The starting design was a 123-residue nanobody (VHH) modelled against a DUF2794 domain-containing protein from Alphaproteobacteria. It sat with CDR3 along a strand of the target and CDR2 reaching across to a helix.

Target sequence: MLAQGESENVSQRAPQRGGATVFSRAELSKIFSIYGQFVAAGEWRDYAIDHLRDAAVFSVFRRASEMPLYRIEKRPKLAARQGAWVVVSMSGAILKRGHDLAQVLRVFDRKRLRLAD

Starting nanobody sequence: EVQLVESGGGLVQAGGSLRLSCAASGFTLSSSIMGWYRQAPGKQRVVVASILGDVLTNYSNSVKGRFTISRDNAKNTVYLQMNSLKPEDTAVYYCAKLYSLRATPTPDSVEYWGQGTQVTVSS

Predicted starting complex, target first:
Amino acid sequence: MLAQGESENVSQRAPQRGGATVFSRAELSKIFSIYGQFVAAGEWRDYAIDHLRDAAVFSVFRRASEMPLYRIEKRPKLAARQGAWVVVSMSGAILKRGHDLAQVLRVFDRKRLRLAD
Amino acid sequence: EVQLVESGGGLVQAGGSLRLSCAASGFTLSSSIMGWYRQAPGKQRVVVASILGDVLTNYSNSVKGRFTISRDNAKNTVYLQMNSLKPEDTAVYYCAKLYSLRATPTPDSVEYWGQGTQVTVSS
């Protein structure tokens, strides 16, 4: 009488795996040091921090409602290749990549020279 | 389904302390961006504190030094320890899960809200 039709159990939700990629305190300290200089110069007004499965992303903005000017990305899967750190422009172009965050952040050195005037 | 359930609100005399709790379900707290907001009668809902992982906390100027945001990943719970309470702290307090951590967060930064818990500070 009861036509219990669905005894199929093939559907199952895969377990959510792993945590997100995160910035460490030391990494954020380096990033915020540069961020603060550009804020003081009026060049940057907002940031966003995203912790994603394959990346941690620090985006900087001229204004909160605009596209990001730059993204500073930590991508651990690339650590053995070109390095885990990349700075990306608004257009998506890679401006600098490397193994060491401090060295990659030097891509902003020309802009900091103008700020020091 | 994401749920945020606040507790620990109540009536307290000025100078007193309260600890708010936010039990989270439906997501992993340890990699999430969480915040406490409050809304006083007739005013806009504004950020009080935010926390990113174990490494970054932000506070509004009006609560800095008096309030502490924290989390317990094993209990999937976010806390707000509120010390040296003032009548101006009277509000409904909301736990929030944010899309991203912004330097100037607004209610639009919030992905999910809790139901709120009333805190009343009497003089």

Residues were numbered sequentially along each chain, without an antibody numbering scheme. In CDR2, Leu52 lay against target Ile49 and His51, while Val55 met Arg25 and Leu28 of the target helix and Leu56 met its Phe32. In CDR3, Leu101, Arg102 and Ala103 rested on target Ile49, Ala48 and Tyr47, respectively, and Leu101 also shared a backbone hydrogen bond with Ile49. All structures and binding effects were computed rather than measured, and may be mistaken. Each mutant was made from, and compared with, the best design so far, termed the parent.

The predicted outcome of L101F for engagement of the target was a large improvement. Phenylalanine kept the backbone hydrogen bond to target Ile49, but where leucine had leaned on Ile49, the ring met target Tyr47. A broad aromatic surface probably suited that tyrosine while leaving the main-chain pairing intact. This mutant became the parent.

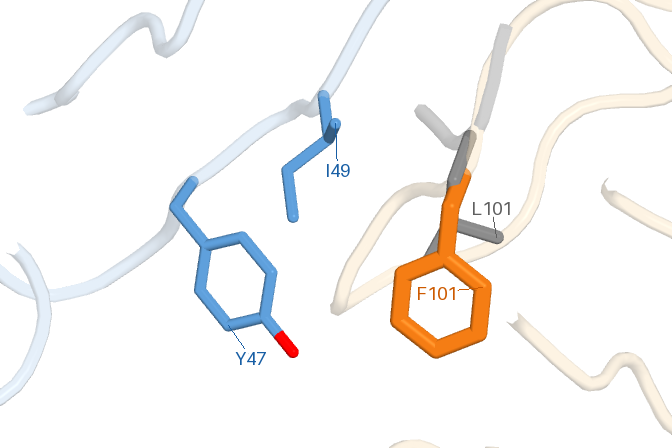
L101F beside target Tyr47 and Ile49, with the old side chain gray, the new one orange and target residues blue. Each close-up shows one of several predicted models, with close polar atoms joined by dashes; the discussion ignores those that don't recur across predictions.

Against the parent, V110Y was predicted to leave the nanobody a far poorer binder. Val110, in CDR3, had made no lasting contact with the target, and the mutant could not be placed with confidence. Contacts therefore offered no explanation, although the bulky ring may have disturbed the shape of the loop. Valine was retained.

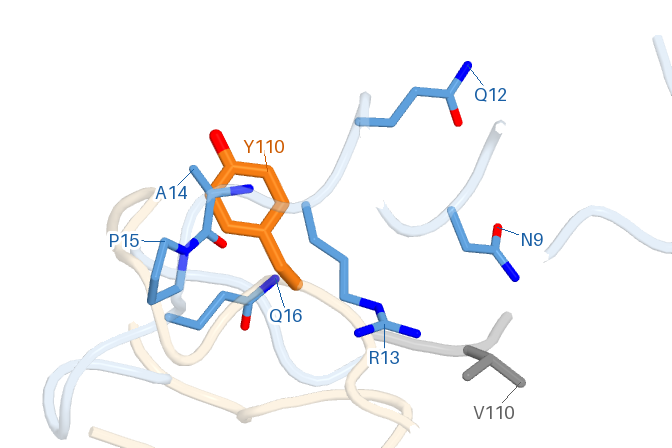
V110Y laid onto the parent's pose, near target Gln12, Arg13, Pro15 and Gln16.

Predicted affinity for the V55W/T104R mutant went up. Trp55 lay against target Arg25, as valine had, and an indole offers an arginine more surface and the possibility of a cation–π interaction. In CDR3, Thr104 had only grazed target Asp46 and Ala64, and Arg104 found no consistent partner. Tryptophan was thus a plausible contributor, but the edits were not tested separately. Both were carried forward.

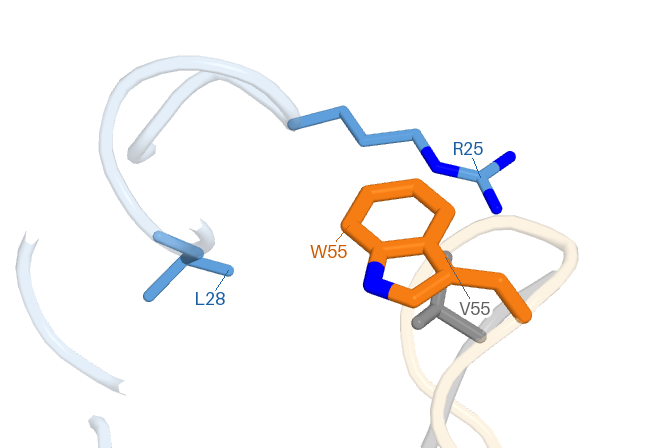
V55W with target Arg25 and Leu28.

For L52F, the modelled result was a loss of binding. Phe52 kept leucine's contacts with target Ile49 and His51 and also reached target Leu28. The nanobody moved, bringing its Tyr112 against target Arg13. The added contacts did not pay off, perhaps because the ring was too large to sit between strand and helix without displacing the binder. The edit was dropped.

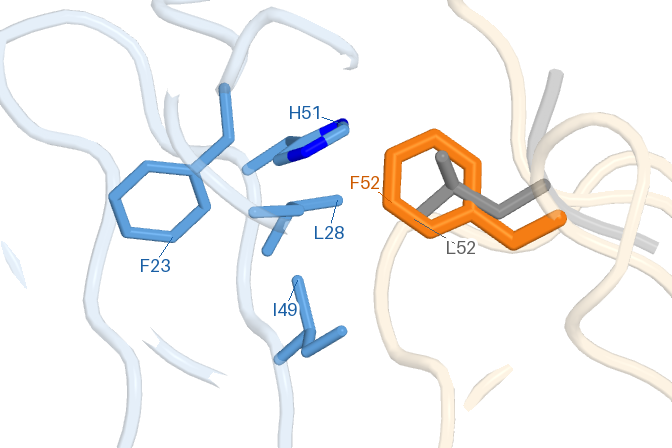
L52F among target Phe23, Leu28, Ile49 and His51.

Relative to the parent, L56W was expected to give a weaker binder. Leu56 had touched target Phe32, and tryptophan added target Leu28. However, binder Leu52 lost contact with target Ile49, and the salt bridge from binder Asp54 to target Arg25 broke. The larger side chain seemed to gain its reach at the expense of its CDR2 neighbours, and leucine stayed.

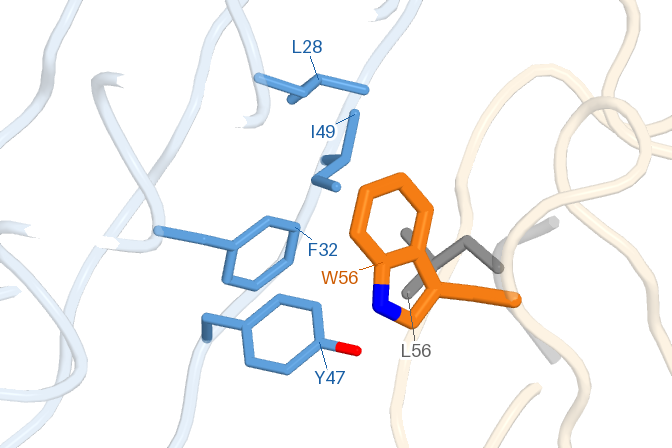
L56W with target Leu28, Phe32, Tyr47 and Ile49.

Computed affinity for the S100I mutant fell. Ser100 had hydrogen-bonded to target Asp50, whereas isoleucine, lacking a hydroxyl, simply pressed against Asp50 and Ala48. The binder resettled, with Arg102 forming a salt bridge to target Asp46 and Ala103 pairing with target Tyr47. In exchange, binder Ile33 and Tyr99 lost their hold on target His51, and Asp54 its salt bridge. A hydrophobic group was probably a poor neighbour for the target carboxylate, and the edit was not kept.

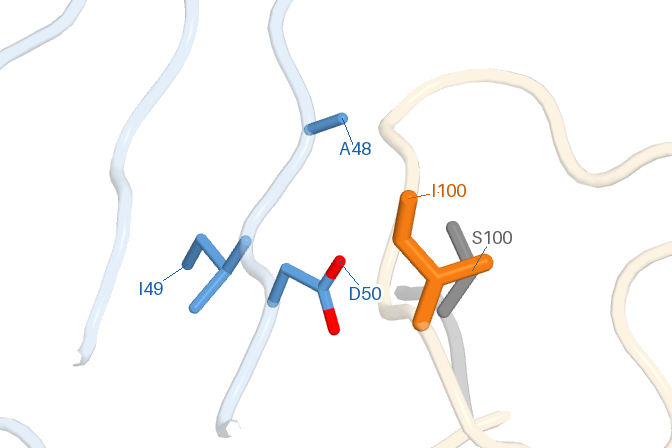
S100I next to target Ala48, Ile49 and Asp50.

The predicted effect of R102H on target engagement was a loss. Both side chains rested on target Ala48, so the contacts did not account for the difference. Histidine is shorter and mostly uncharged, and may have been less suited to the nearby target acids Asp46 and Asp50. Arginine remained.

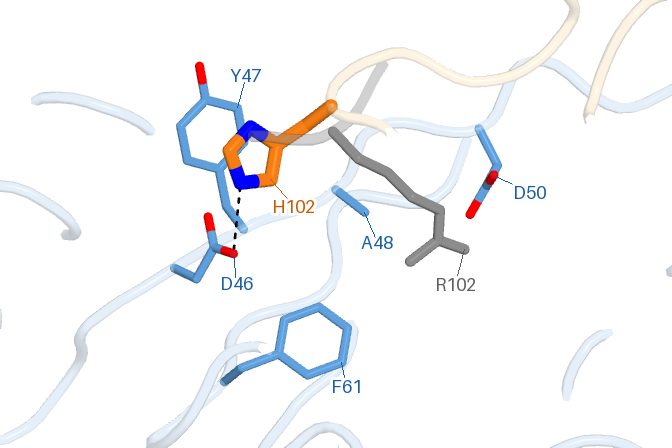
R102H with target Asp46, Ala48 and Asp50.

Compared with the parent, L29F/E111D was predicted to make a better binder. Position 29, in CDR1, had no regular target contact as either residue, and Asp111 lay against target Pro15 just as glutamate had. The binder changed position, possibly through altered packing within its loops, but the contacts did not explain the gain or assign it to either edit. The double mutant became the parent.

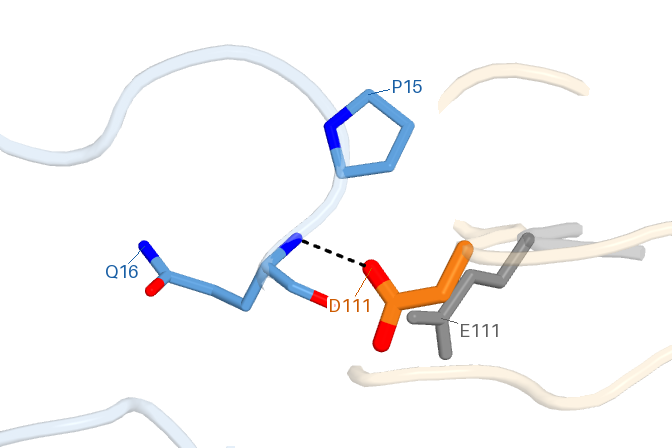
E111D beside target Pro15 and Gln16.

Predicted affinity for S100T/D111E went down. Thr100 preserved the hydrogen bond to target Asp50 and added side-chain packing there. Glu111 traded contact with target Pro15 for a hydrogen bond to the backbone of target Gln16, and binder Tyr99 came away from target Leu52. Either the extra methyl group or the longer acid could have been responsible, and neither edit was adopted.

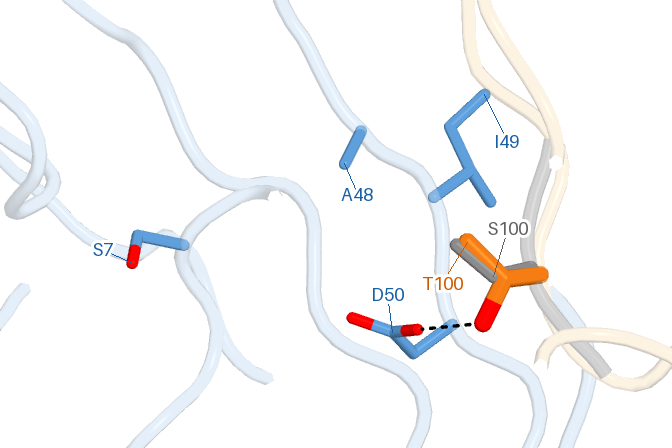
S100T with target Ala48, Ile49 and Asp50.

The computed outcome of S31G/S100D was a large loss of binding. Ser31, in CDR1, had rested on target Val22, whereas glycine only brushed target His51. Asp100 replaced the hydrogen bond to target Asp50 with a close approach of two negative charges. The binder shifted, pairing Ala103 with target Tyr47 but parting Ile33, Asp54 and Trp55 from target His51, Arg25 and Phe32, respectively. Repulsion was a likely cause, though the glycine may have contributed. Both serines were kept.

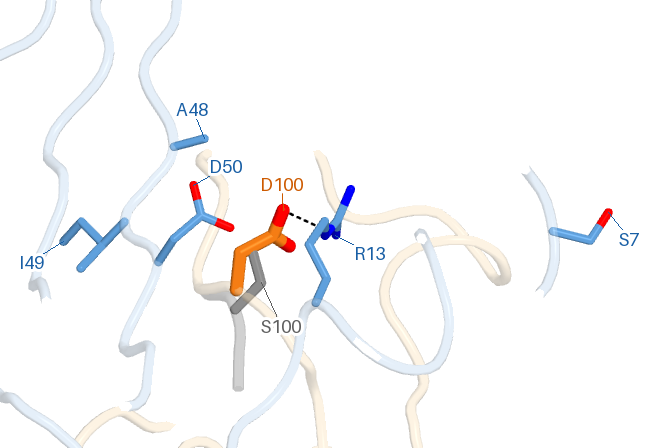
S100D near target Arg13, Ala48, Ile49 and Asp50.

Against the parent, Y99T was modelled as a poorer binder. Tyr99 had made a backbone hydrogen bond with target His51 and lain against target Leu52, while threonine merely skimmed the strand from Ile49 to His51. The repositioned binder gained contacts with target Tyr47 and Asp46 but lost those from Ile33 to target His51 and from Asp54 to target Arg25. The ring may have helped hold the backbone in register, and it was retained.

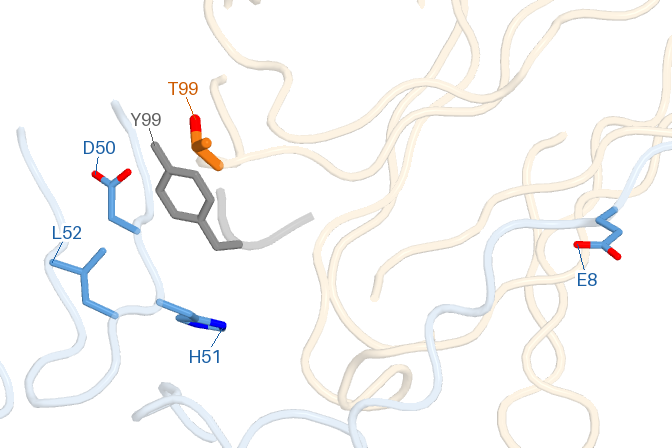
Y99T with target Asp50, His51 and Leu52.

Expected affinity for the D108R mutant stayed about the same. Neither residue at this CDR3 position engaged the target persistently, which probably explained why a charge reversal was tolerated despite some movement of the binder. The parent was unchanged.

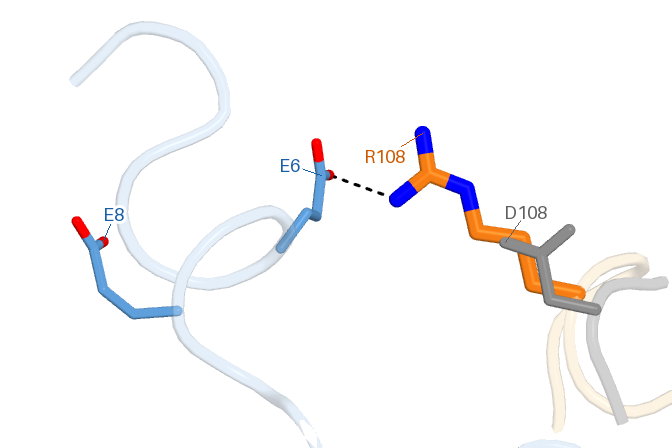
D108R near target Glu6 and Glu8.

For D111I, the predicted outcome was essentially no change in binding. Isoleucine took over the contact with target Pro15, and in the adjusted pose binder Arg104 formed a salt bridge with target Asp46. A negative charge at position 111 therefore appeared dispensable, although the new bridge might have masked a cost. The edit was not carried forward.

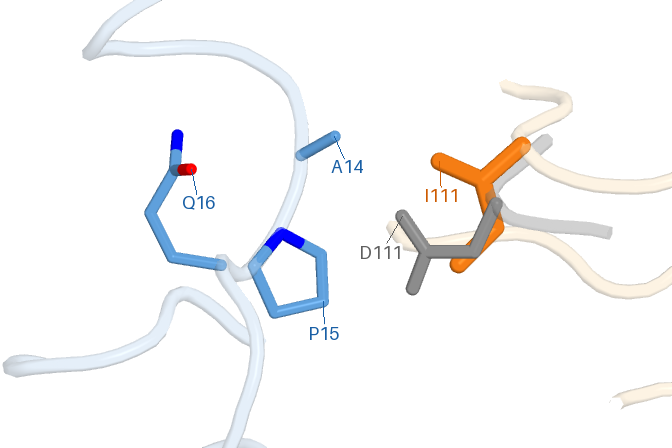
D111I beside target Ala14, Pro15 and Gln16.

Y99L was predicted to leave the nanobody a weaker binder than the parent. Leucine kept neither the backbone bond to target His51 nor the contact with target Leu52, and only grazed target Asp50. As the binder moved, Ala103 reached target Tyr47, while Ile33 left target His51 and Trp55 left target Phe32. Hydrophobicity alone seemed unable to replace the tyrosine, which stayed.

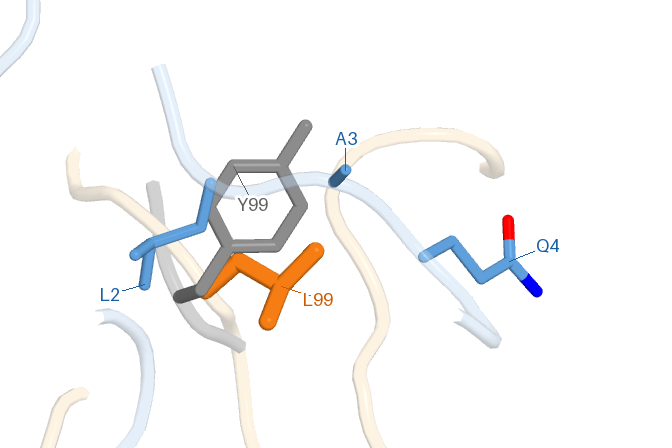
Y99L with target Leu2, Ala3 and Gln4, the old binder laid onto the new pose.

Modelled affinity for L52F/D108N dropped sharply. Phe52 again added target Leu28 to its contacts with Ile49 and His51, while position 108 remained without a regular partner. In the altered pose, binder Ser100 bonded to the backbone of target Ile49 and Ala103 met target Tyr47, but Tyr99 lost target Leu52. The direction matched L52F alone, though the greater size could have reflected D108N or the different parent. Both edits were discarded.

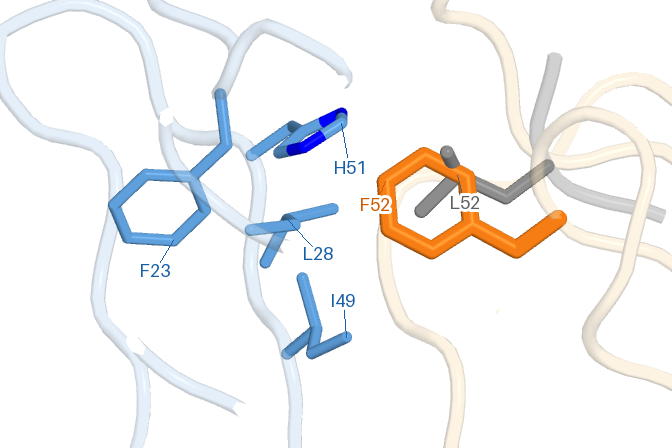
L52F in the double mutant, with target Phe23, Leu28, Ile49 and His51.

The predicted consequence of N58Q/D111S was a loss of engagement. Asn58, in CDR2, had no stable partner, and glutamine scarcely reached target Tyr47. Ser111 gave up the contact with target Pro15. The binder resettled, with Arg102 and Ala103 engaging target Asp46 and Tyr47, while Ile33, Asp54 and Trp55 lost target His51, Arg25 and Phe32. Release of the proline may have mattered, but neither edit was tested alone, and neither was kept.

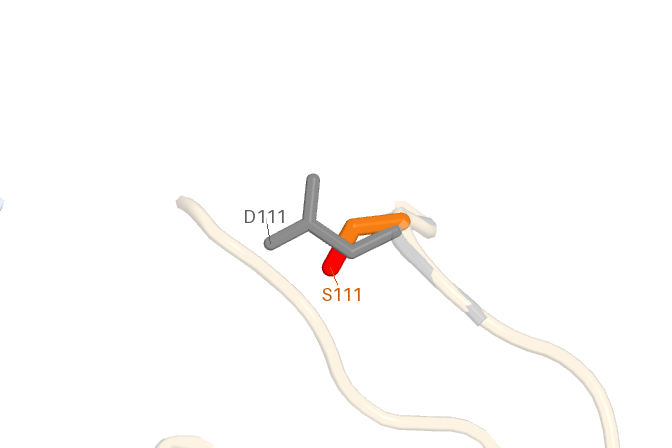
D111S, with no target residue close enough to be drawn.

Against the parent, N58T was expected to leave binding about the same. The pose moved, but threonine, like asparagine, formed no sustained contact with the target, suggesting that the position lay at the margin of the interface. The parent was retained.

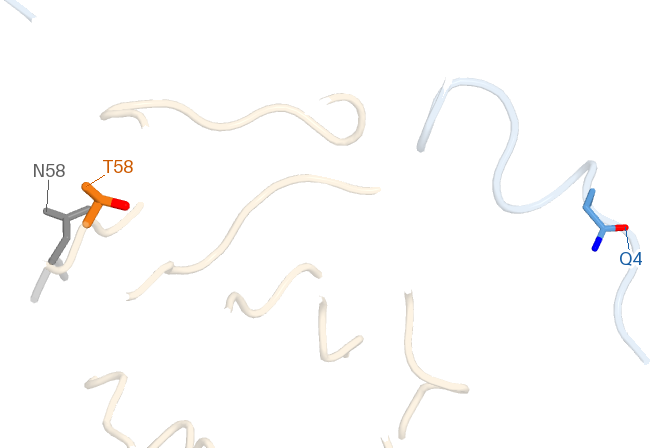
N58T near target Gln4.

The best design overall was the parent established by L29F/E111D, which carried L29F/V55W/L101F/T104R/E111D relative to the start. It was predicted to bind far better than the starting design, and its interface was modelled with confidence.

Final nanobody sequence: EVQLVESGGGLVQAGGSLRLSCAASGFTFSSSIMGWYRQAPGKQRVVVASILGDWLTNYSNSVKGRFTISRDNAKNTVYLQMNSLKPEDTAVYYCAKLYSFRARPTPDSVDYWGQGTQVTVSS

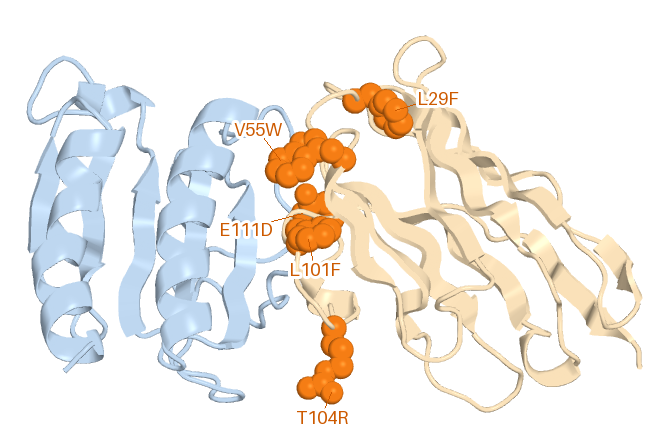
The final complex, with the target pale blue, the binder pale orange and side chains that differ from the start as orange spheres.

Taken together, the predictions favored a binder whose CDR3 paired with the target strand, through backbone hydrogen bonds from Tyr99 to target His51 and from Phe101 to target Ile49. Aromatic side chains were preferred at both positions, the first covering target Leu52 and the second target Tyr47 and Ile49. Target Asp50 was best served by a small hydroxyl at binder position 100 and an arginine at 102, which formed a salt bridge with it in the final model. In CDR2, the favored arrangement set a broad Trp55 against target Arg25, Leu28 and Phe32, an acidic Asp54 opposite Arg25, and medium-sized leucines at 52 and 56. Binder Ser31, Ile33 and Asp111 completed the interface at target Val22, His51 and Pro15, with isoleucine also tolerated at 111.

The predictions disfavored larger aromatics at binder positions 52 and 56, tyrosine at 110, histidine at 102 and loss of the ring at 99, as well as every mutant with a branched or acidic residue at 100. Extra contacts near target Asp46 and Tyr47 did not compensate when the binder loosened its hold on His51 and the helix, so the favored designs kept strand and helix engaged together.